Side-chain requirements for a helical minibinder against a viral terminase

The site on this terminase, from a viral metagenome, posed a problem of covering aromatic and aliphatic side chains, spread over helices and loops, without leaving their polar groups unpartnered. The candidate was a two-helix minibinder of 68 residues. All structures and effects on binding were a model's predictions, and none was measured.

Target sequence: MSDVNYPLGYWKDFPGPYPQLVFADNARGLFAYGVKLKTKGFYGHFMWLIGPNELASQHWYFQRQKLDYYHNCYLKFVHNPSWSNLERIKILVAILNDLALPCYKTLYDVPGVIGQLFGLDWFNLPGFDFCSERGKYLQEVDSAYDLKYPNPSELNIWTKNSGRFEVSGRYTPG

Starting binder: SEQEERNLKQKIKFASEIIEEVKELVEEKKEEYKGDEEAIAALEKWKRDAVAAHEAAMKELRRRLAAL

Co-folded model of the target and the binder:
Amino acid sequence: MSDVNYPLGYWKDFPGPYPQLVFADNARGLFAYGVKLKTKGFYGHFMWLIGPNELASQHWYFQRQKLDYYHNCYLKFVHNPSWSNLERIKILVAILNDLALPCYKTLYDVPGVIGQLFGLDWFNLPGFDFCSERGKYLQEVDSAYDLKYPNPSELNIWTKNSGRFEVSGRYTPG
Amino acid sequence: SEQEERNLKQKIKFASEIIEEVKELVEEKKEEYKGDEEAIAALEKWKRDAVAAHEAAMKELRRRLAAL
């Protein structure tokens, strides 16, 4: 039931519930490619589906994107089916508040990771973990959330191991 | 060691491509925020910090490459 492939149009008109956690593989650009090389995991990007055809995605800055941007990506959509409407609204409000910030207030924090470049493989460049930091909005409703700087694969594994999340479905390109 | 050399060169290339992408993003956003001195200053600071971090990484990677 929960692991069905739907065409992209299904997700563009998805009736709910919102939000959904969205894990992407084969995402475009050097940012997503670098994340995949670092993690060696299947998923190279994480974001939130917050409404019809509307993604909240931490790229260089936190921004709205349309699902068509990911038409060549494998997507997995995940949620907690036990969330109340109030809990869903708390997550959505937190996301929307950050989306309303000017772009320069949500640029990823490169200076905070400069010291981590010494002695490290380039796989630890800051852009690789920052998109999945937006998993932090789970803290609005989930007191068990304890990840610090997760990559997309680690966040995905956390949702699976928690026992509280369910796959709403997938999109397979082509 | 030839594999190690290729990996180091690839990482250096990746870092330089990131630097160029950062510069392009900042120029695009400076135009969007034209006239907003606070935004321009924040964007320029972020660019300087991001470029400096990746240049430092490239310097260390080149040092390792030369030591092969």

At the outset, the binder's first helix lay against target L30, W60 and Y61, and its second ran from target Y104 to I114. Every mutation below was made in the binder and judged against the working design, the best obtained up to that point.

1. With D36N introduced, the predicted verdict for binding was improvement. The loop aspartate had no steady target contact, and asparagine only grazed target Y104. Removing a charge may have helped, but the contacts offered little explanation. The mutation entered the working design.

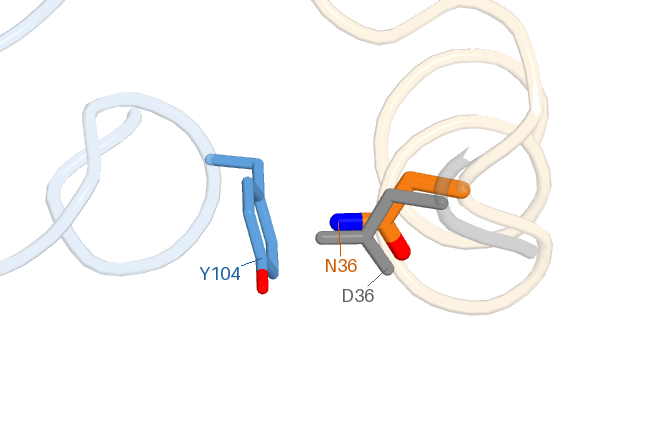
D36N near target Y104, with the old side chain in gray, the new in orange and target residues in blue. Each close-up shows one of several predicted models, with close polar atoms joined by dashes; only those that persist from model to model count as bonds in the text.

2. The E21D/N36P variant was predicted to bind less tightly than the working design. In helix 1, E21 had packed against target L30 and W60 and hydrogen-bonded to W60, which the shorter aspartate scarcely reached. Proline gave up the loop's light contact with target Y104. Either change could have been responsible, and both were dropped.

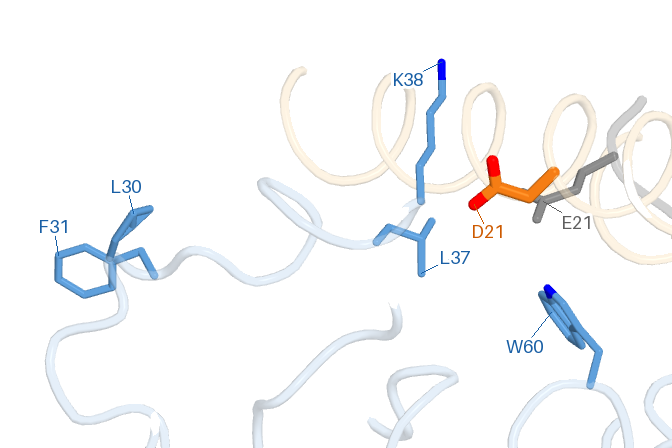
E21D with target L30, F31 and W60.

3. F14Y with E17M was judged an equivalent binder in the model and was not kept. On helix 1, F14 had contacted target L30, Y33, G34 and F128, whereas tyrosine retained only Y33. Methionine lay against target L30 as glutamate had.

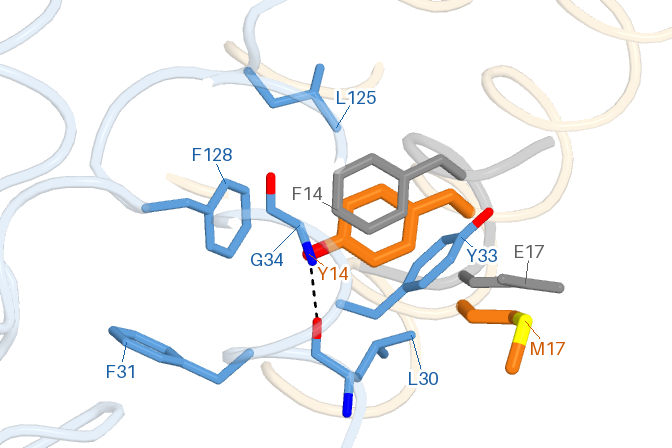
F14Y and E17M with target L30, Y33, G34 and F128.

4. K11N was expected to leave affinity intact. Asparagine settled against target F123, which the helix 1 lysine had only brushed. The closer contact brought no evident benefit, and lysine stayed.

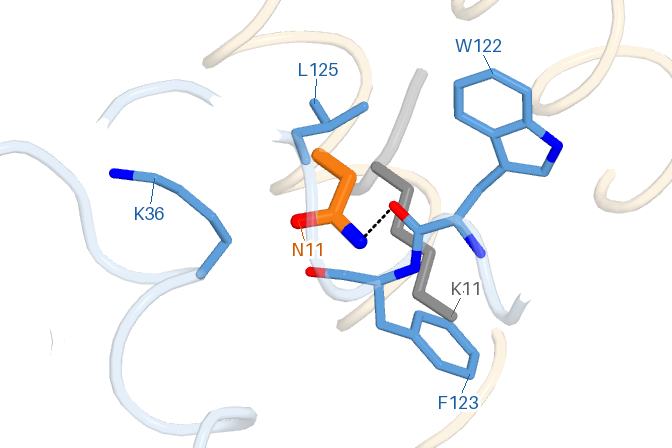
K11N with target W122, F123 and L125.

5. On introduction of I18D, the computed verdict was improvement. Isoleucine, in helix 1, had packed against target L30, W60 and F128. Aspartate kept the W60 contact and hydrogen-bonded to the L30 backbone, plausibly anchoring the helix as a hydrocarbon could not. The binder also shifted, so that N7 hydrogen-bonded to target Y33, Q10 lay against that ring and K11 met target L30. I18D was carried forward.

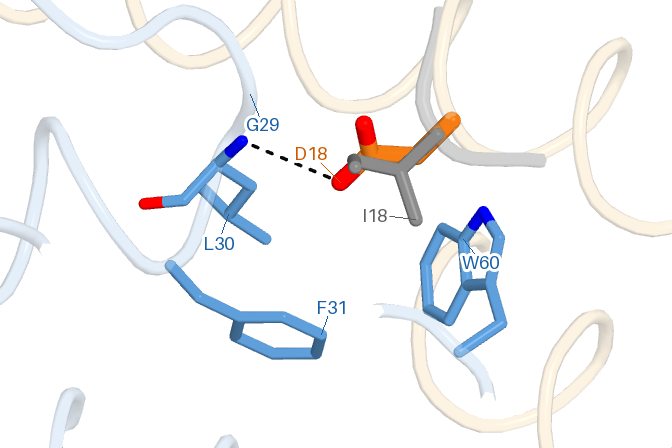
I18D with target G29, L30, F31 and W60, the old binder laid onto the new pose.

6. The N7L/A39W variant was modelled as binding far less tightly. Leucine kept N7's contact with target L37 but could not hydrogen-bond to target Y33. In helix 2, alanine had rested on target Y104; tryptophan added a hydrogen bond to it and reached target P102. Elsewhere, binder E17 lost its salt bridge to target R28. The added bulk may have unsettled the fit, although the pairing prevented attribution. Both were discarded.

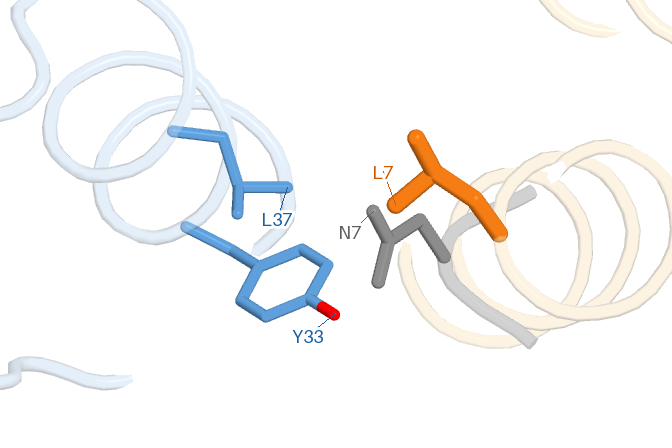
N7L with target Y33 and L37.

7. Q10E gave an equivalent binder by prediction and was set aside. Glutamine had lain on target Y33, while glutamate only skimmed target V35. The binder moved, losing N7's hydrogen bond but gaining contacts near its C-terminus, including a salt bridge from R64 to target D121. Gains and losses may have cancelled.

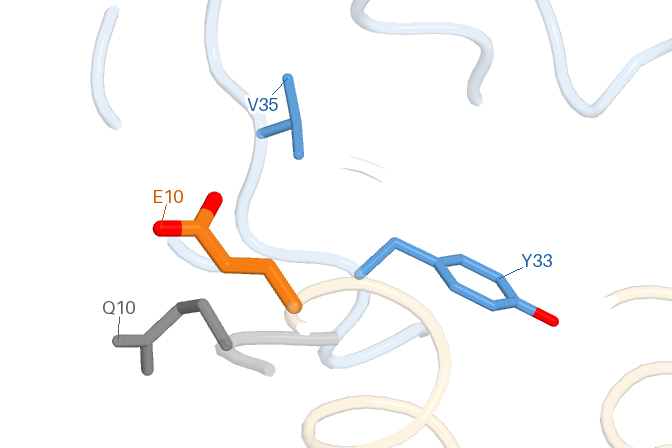
Q10E with target Y33 and V35.

8. A39K was expected to lower affinity sharply and was rejected. Lysine still lay against target Y104, but binder Y33 lost target P102, binder E38 lost Y104, and the salt bridge from binder E17 to target R28 disappeared. Together with the tryptophan variant, this suggested that position 39 had little room for a large side chain.

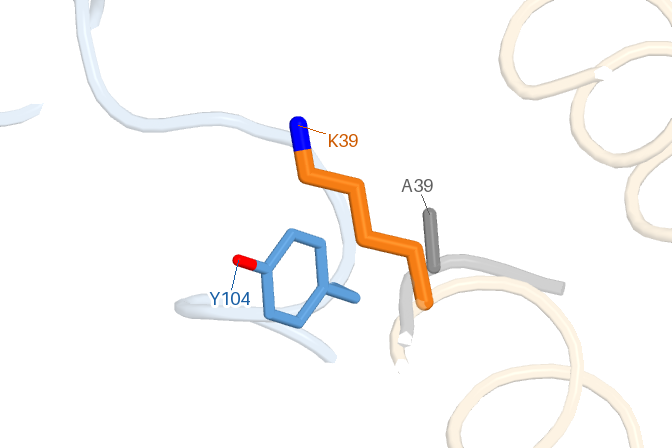
A39K with target Y104.

9. When E21L and K29I were introduced, the predicted verdict was severe impairment. Leucine lost E21's hydrogen bond to target W60 and hardly met the ring. Isoleucine preserved K29's packing on target Y61 and C103, but not its hydrogen bond to Y61. The binder shifted, and N7, Q10 and K11 lost contacts. Polar tips probably helped to position helix 1, though their separate contributions were unresolved. Neither mutation was retained.

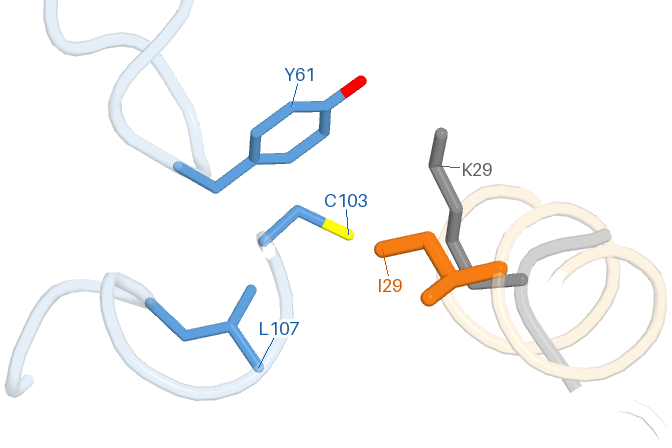
K29I with target Y61, C103 and L107, the old binder laid onto the new pose.

10. The A50Q variant was computed to bind less tightly. Glutamine, in helix 2, kept alanine's contact with target V110 and added a hydrogen bond to the backbone of target Y108. However, the pose changed, separating binder N7 and Q10 from target Y33. The longer side chain seemed to cost more in fit than it repaid, and alanine remained.

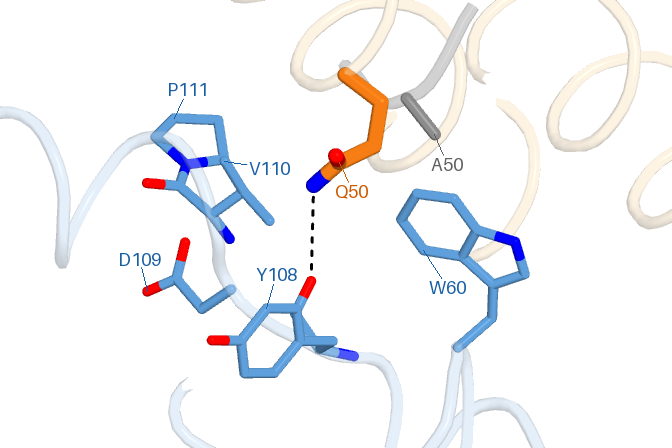
A50Q with target Y108, V110 and P111.

11. For Q10K, the modelled verdict was an equivalent binder. Lysine gave up glutamine's packing on target Y33 and found no steady partner. As with glutamate, that contact appeared dispensable. Q10 was left in place.

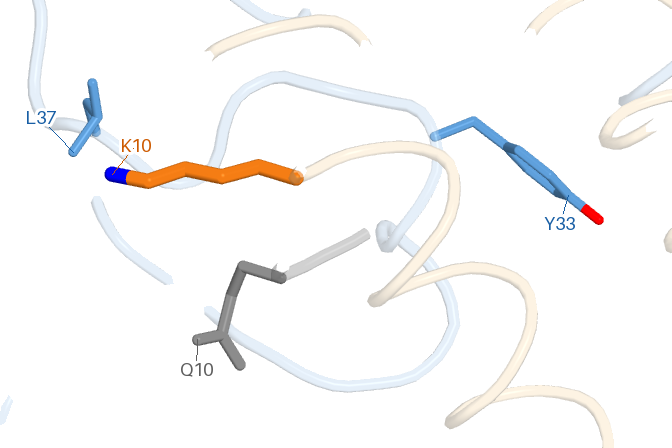
Q10K with target Y33 and L37.

12. F14Y, now tested alone, was expected to preserve affinity. Phenylalanine had covered target R28, G29, L30 and Y33, whereas tyrosine lay against target V35. Binder E17 lost its salt bridge to target R28, while binder R64 formed one with target D121, perhaps in compensation. The mutation was not adopted.

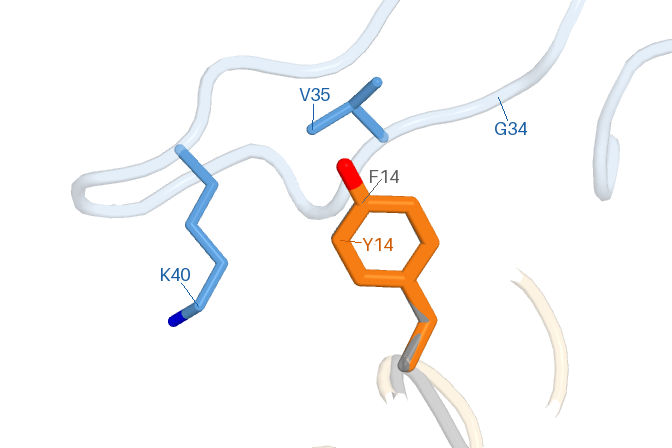
F14Y with target G34, V35 and K40, the old binder laid onto the new pose.

13. With F14L introduced, the prediction for binding was no change. Of phenylalanine's partners, leucine kept only target Y33, implying that an aromatic ring was not essential here. The working design kept F14.

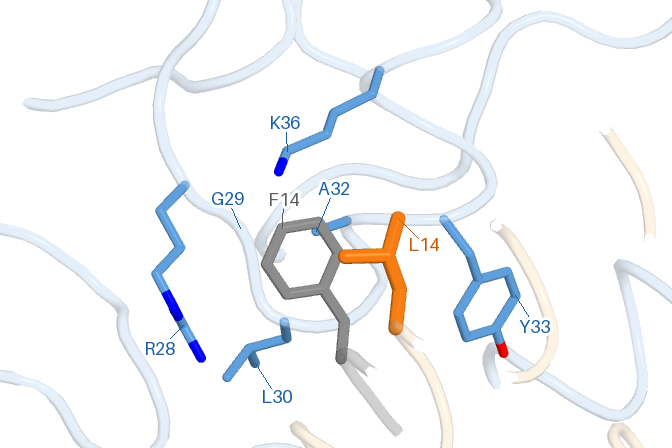
F14L with target R28, G29, L30 and Y33.

14. The D49E variant was predicted to bind about as well as the working design. Both acids, at this helix 2 position, made only glancing contact with target P111, so the extra methylene presumably had little to act on. It was not carried forward.

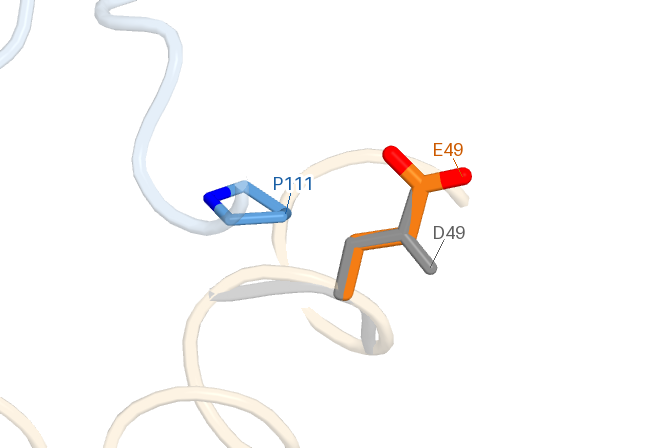
D49E with target P111.

15. K11M with H54F was judged an improved binder in the model. Methionine kept lysine's contacts with target L30 and Y33 and added L37. In helix 2, phenylalanine kept histidine's contacts with target F31, W60 and I114 and added L30 and V110. Both placed nonpolar side chains against a largely hydrophobic surface, a likely source of the gain, although neither was tested alone. The pair joined the working design.

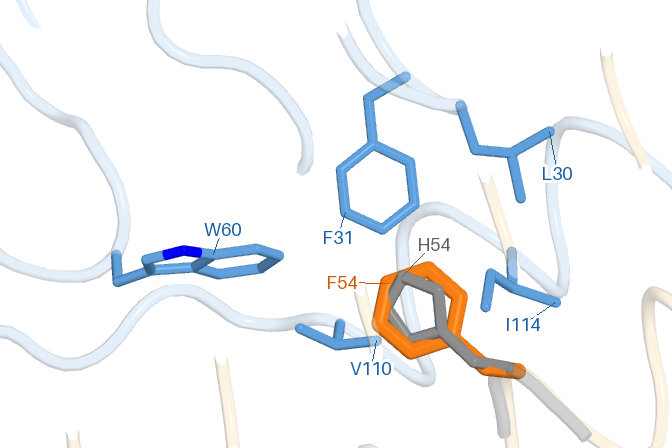
H54F with target L30, F31, W60, V110 and I114.

16. N7F with F14Q was expected to lower affinity. Phenylalanine at position 7 packed against target Y33 and L37 but lacked asparagine's hydrogen bond. Glutamine at 14 hydrogen-bonded to the backbone of target G29 but no longer covered target R28 or Y33. Since tyrosine and leucine had been tolerated at 14, lost hydrophobic bulk was one possible cause, but N7F could not be excluded. Both were abandoned.

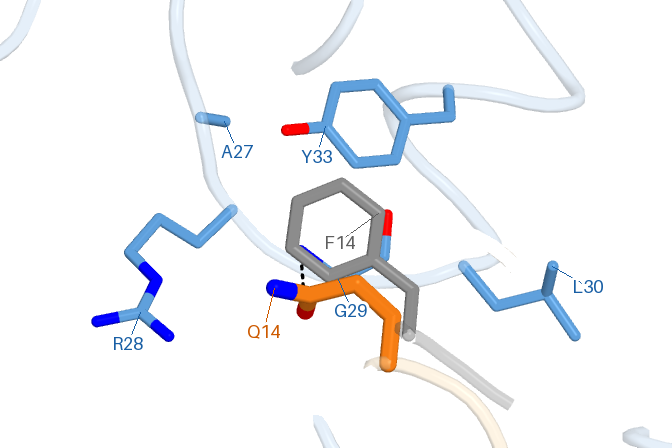
F14Q with target R28, G29, L30 and Y33.

17. On introduction of N7Q, the computed verdict was no change. Glutamine kept the contact with target L37 and lost the hydrogen bond to target Y33, suggesting that this bond alone mattered little. N7 was retained.

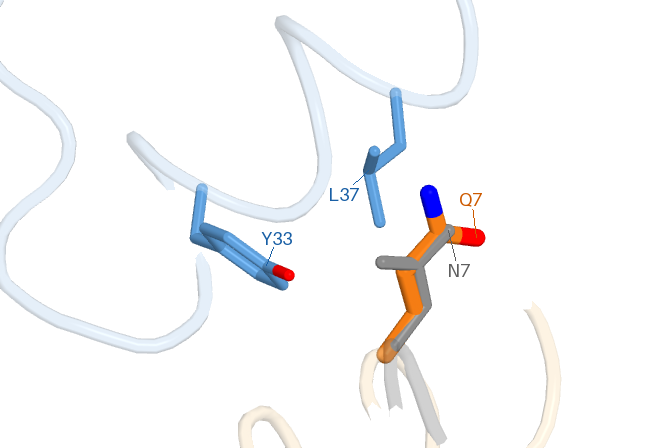
N7Q with target Y33 and L37.

The best design overall was variant 15, carrying K11M, I18D, D36N and H54F. It had a confidently modelled interface and was predicted to bind far better than the starting binder.

Final binder: SEQEERNLKQMIKFASEDIEEVKELVEEKKEEYKGNEEAIAALEKWKRDAVAAFEAAMKELRRRLAAL

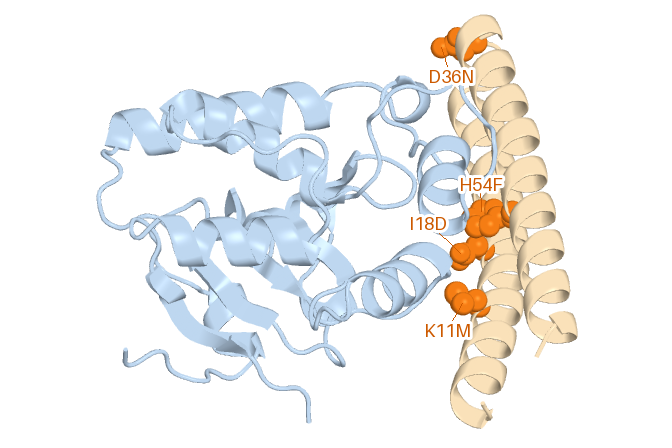
The final complex, with the target in pale blue, the binder in pale orange and side chains differing from the start as orange spheres.

The predictions favored a hydrophobic core held in register by polar side chains. Binder M11 covered target L30, Y33 and L37, and binder F54 met the cluster around target F31, W60 and I114. Binder V22, L25 and W46 also packed on target W60, and binder Y33 on target P102 to Y104, although these were never varied. The favored polar anchors were D18 at the target L30 backbone and, on evidence from paired mutations only, E21 at target W60 and K29 at target Y61. Alanine was preferred at binder positions 39 and 50, facing target Y104 and V110, while asparagine outperformed aspartate at 36. Position 14 accepted several bulky, largely nonpolar residues, and 10 and 49 tolerated the changes tried. The predictions argued against enlarging the two alanines, even to gain a hydrogen bond, and against shortening E21 or replacing the polar anchors with hydrocarbon.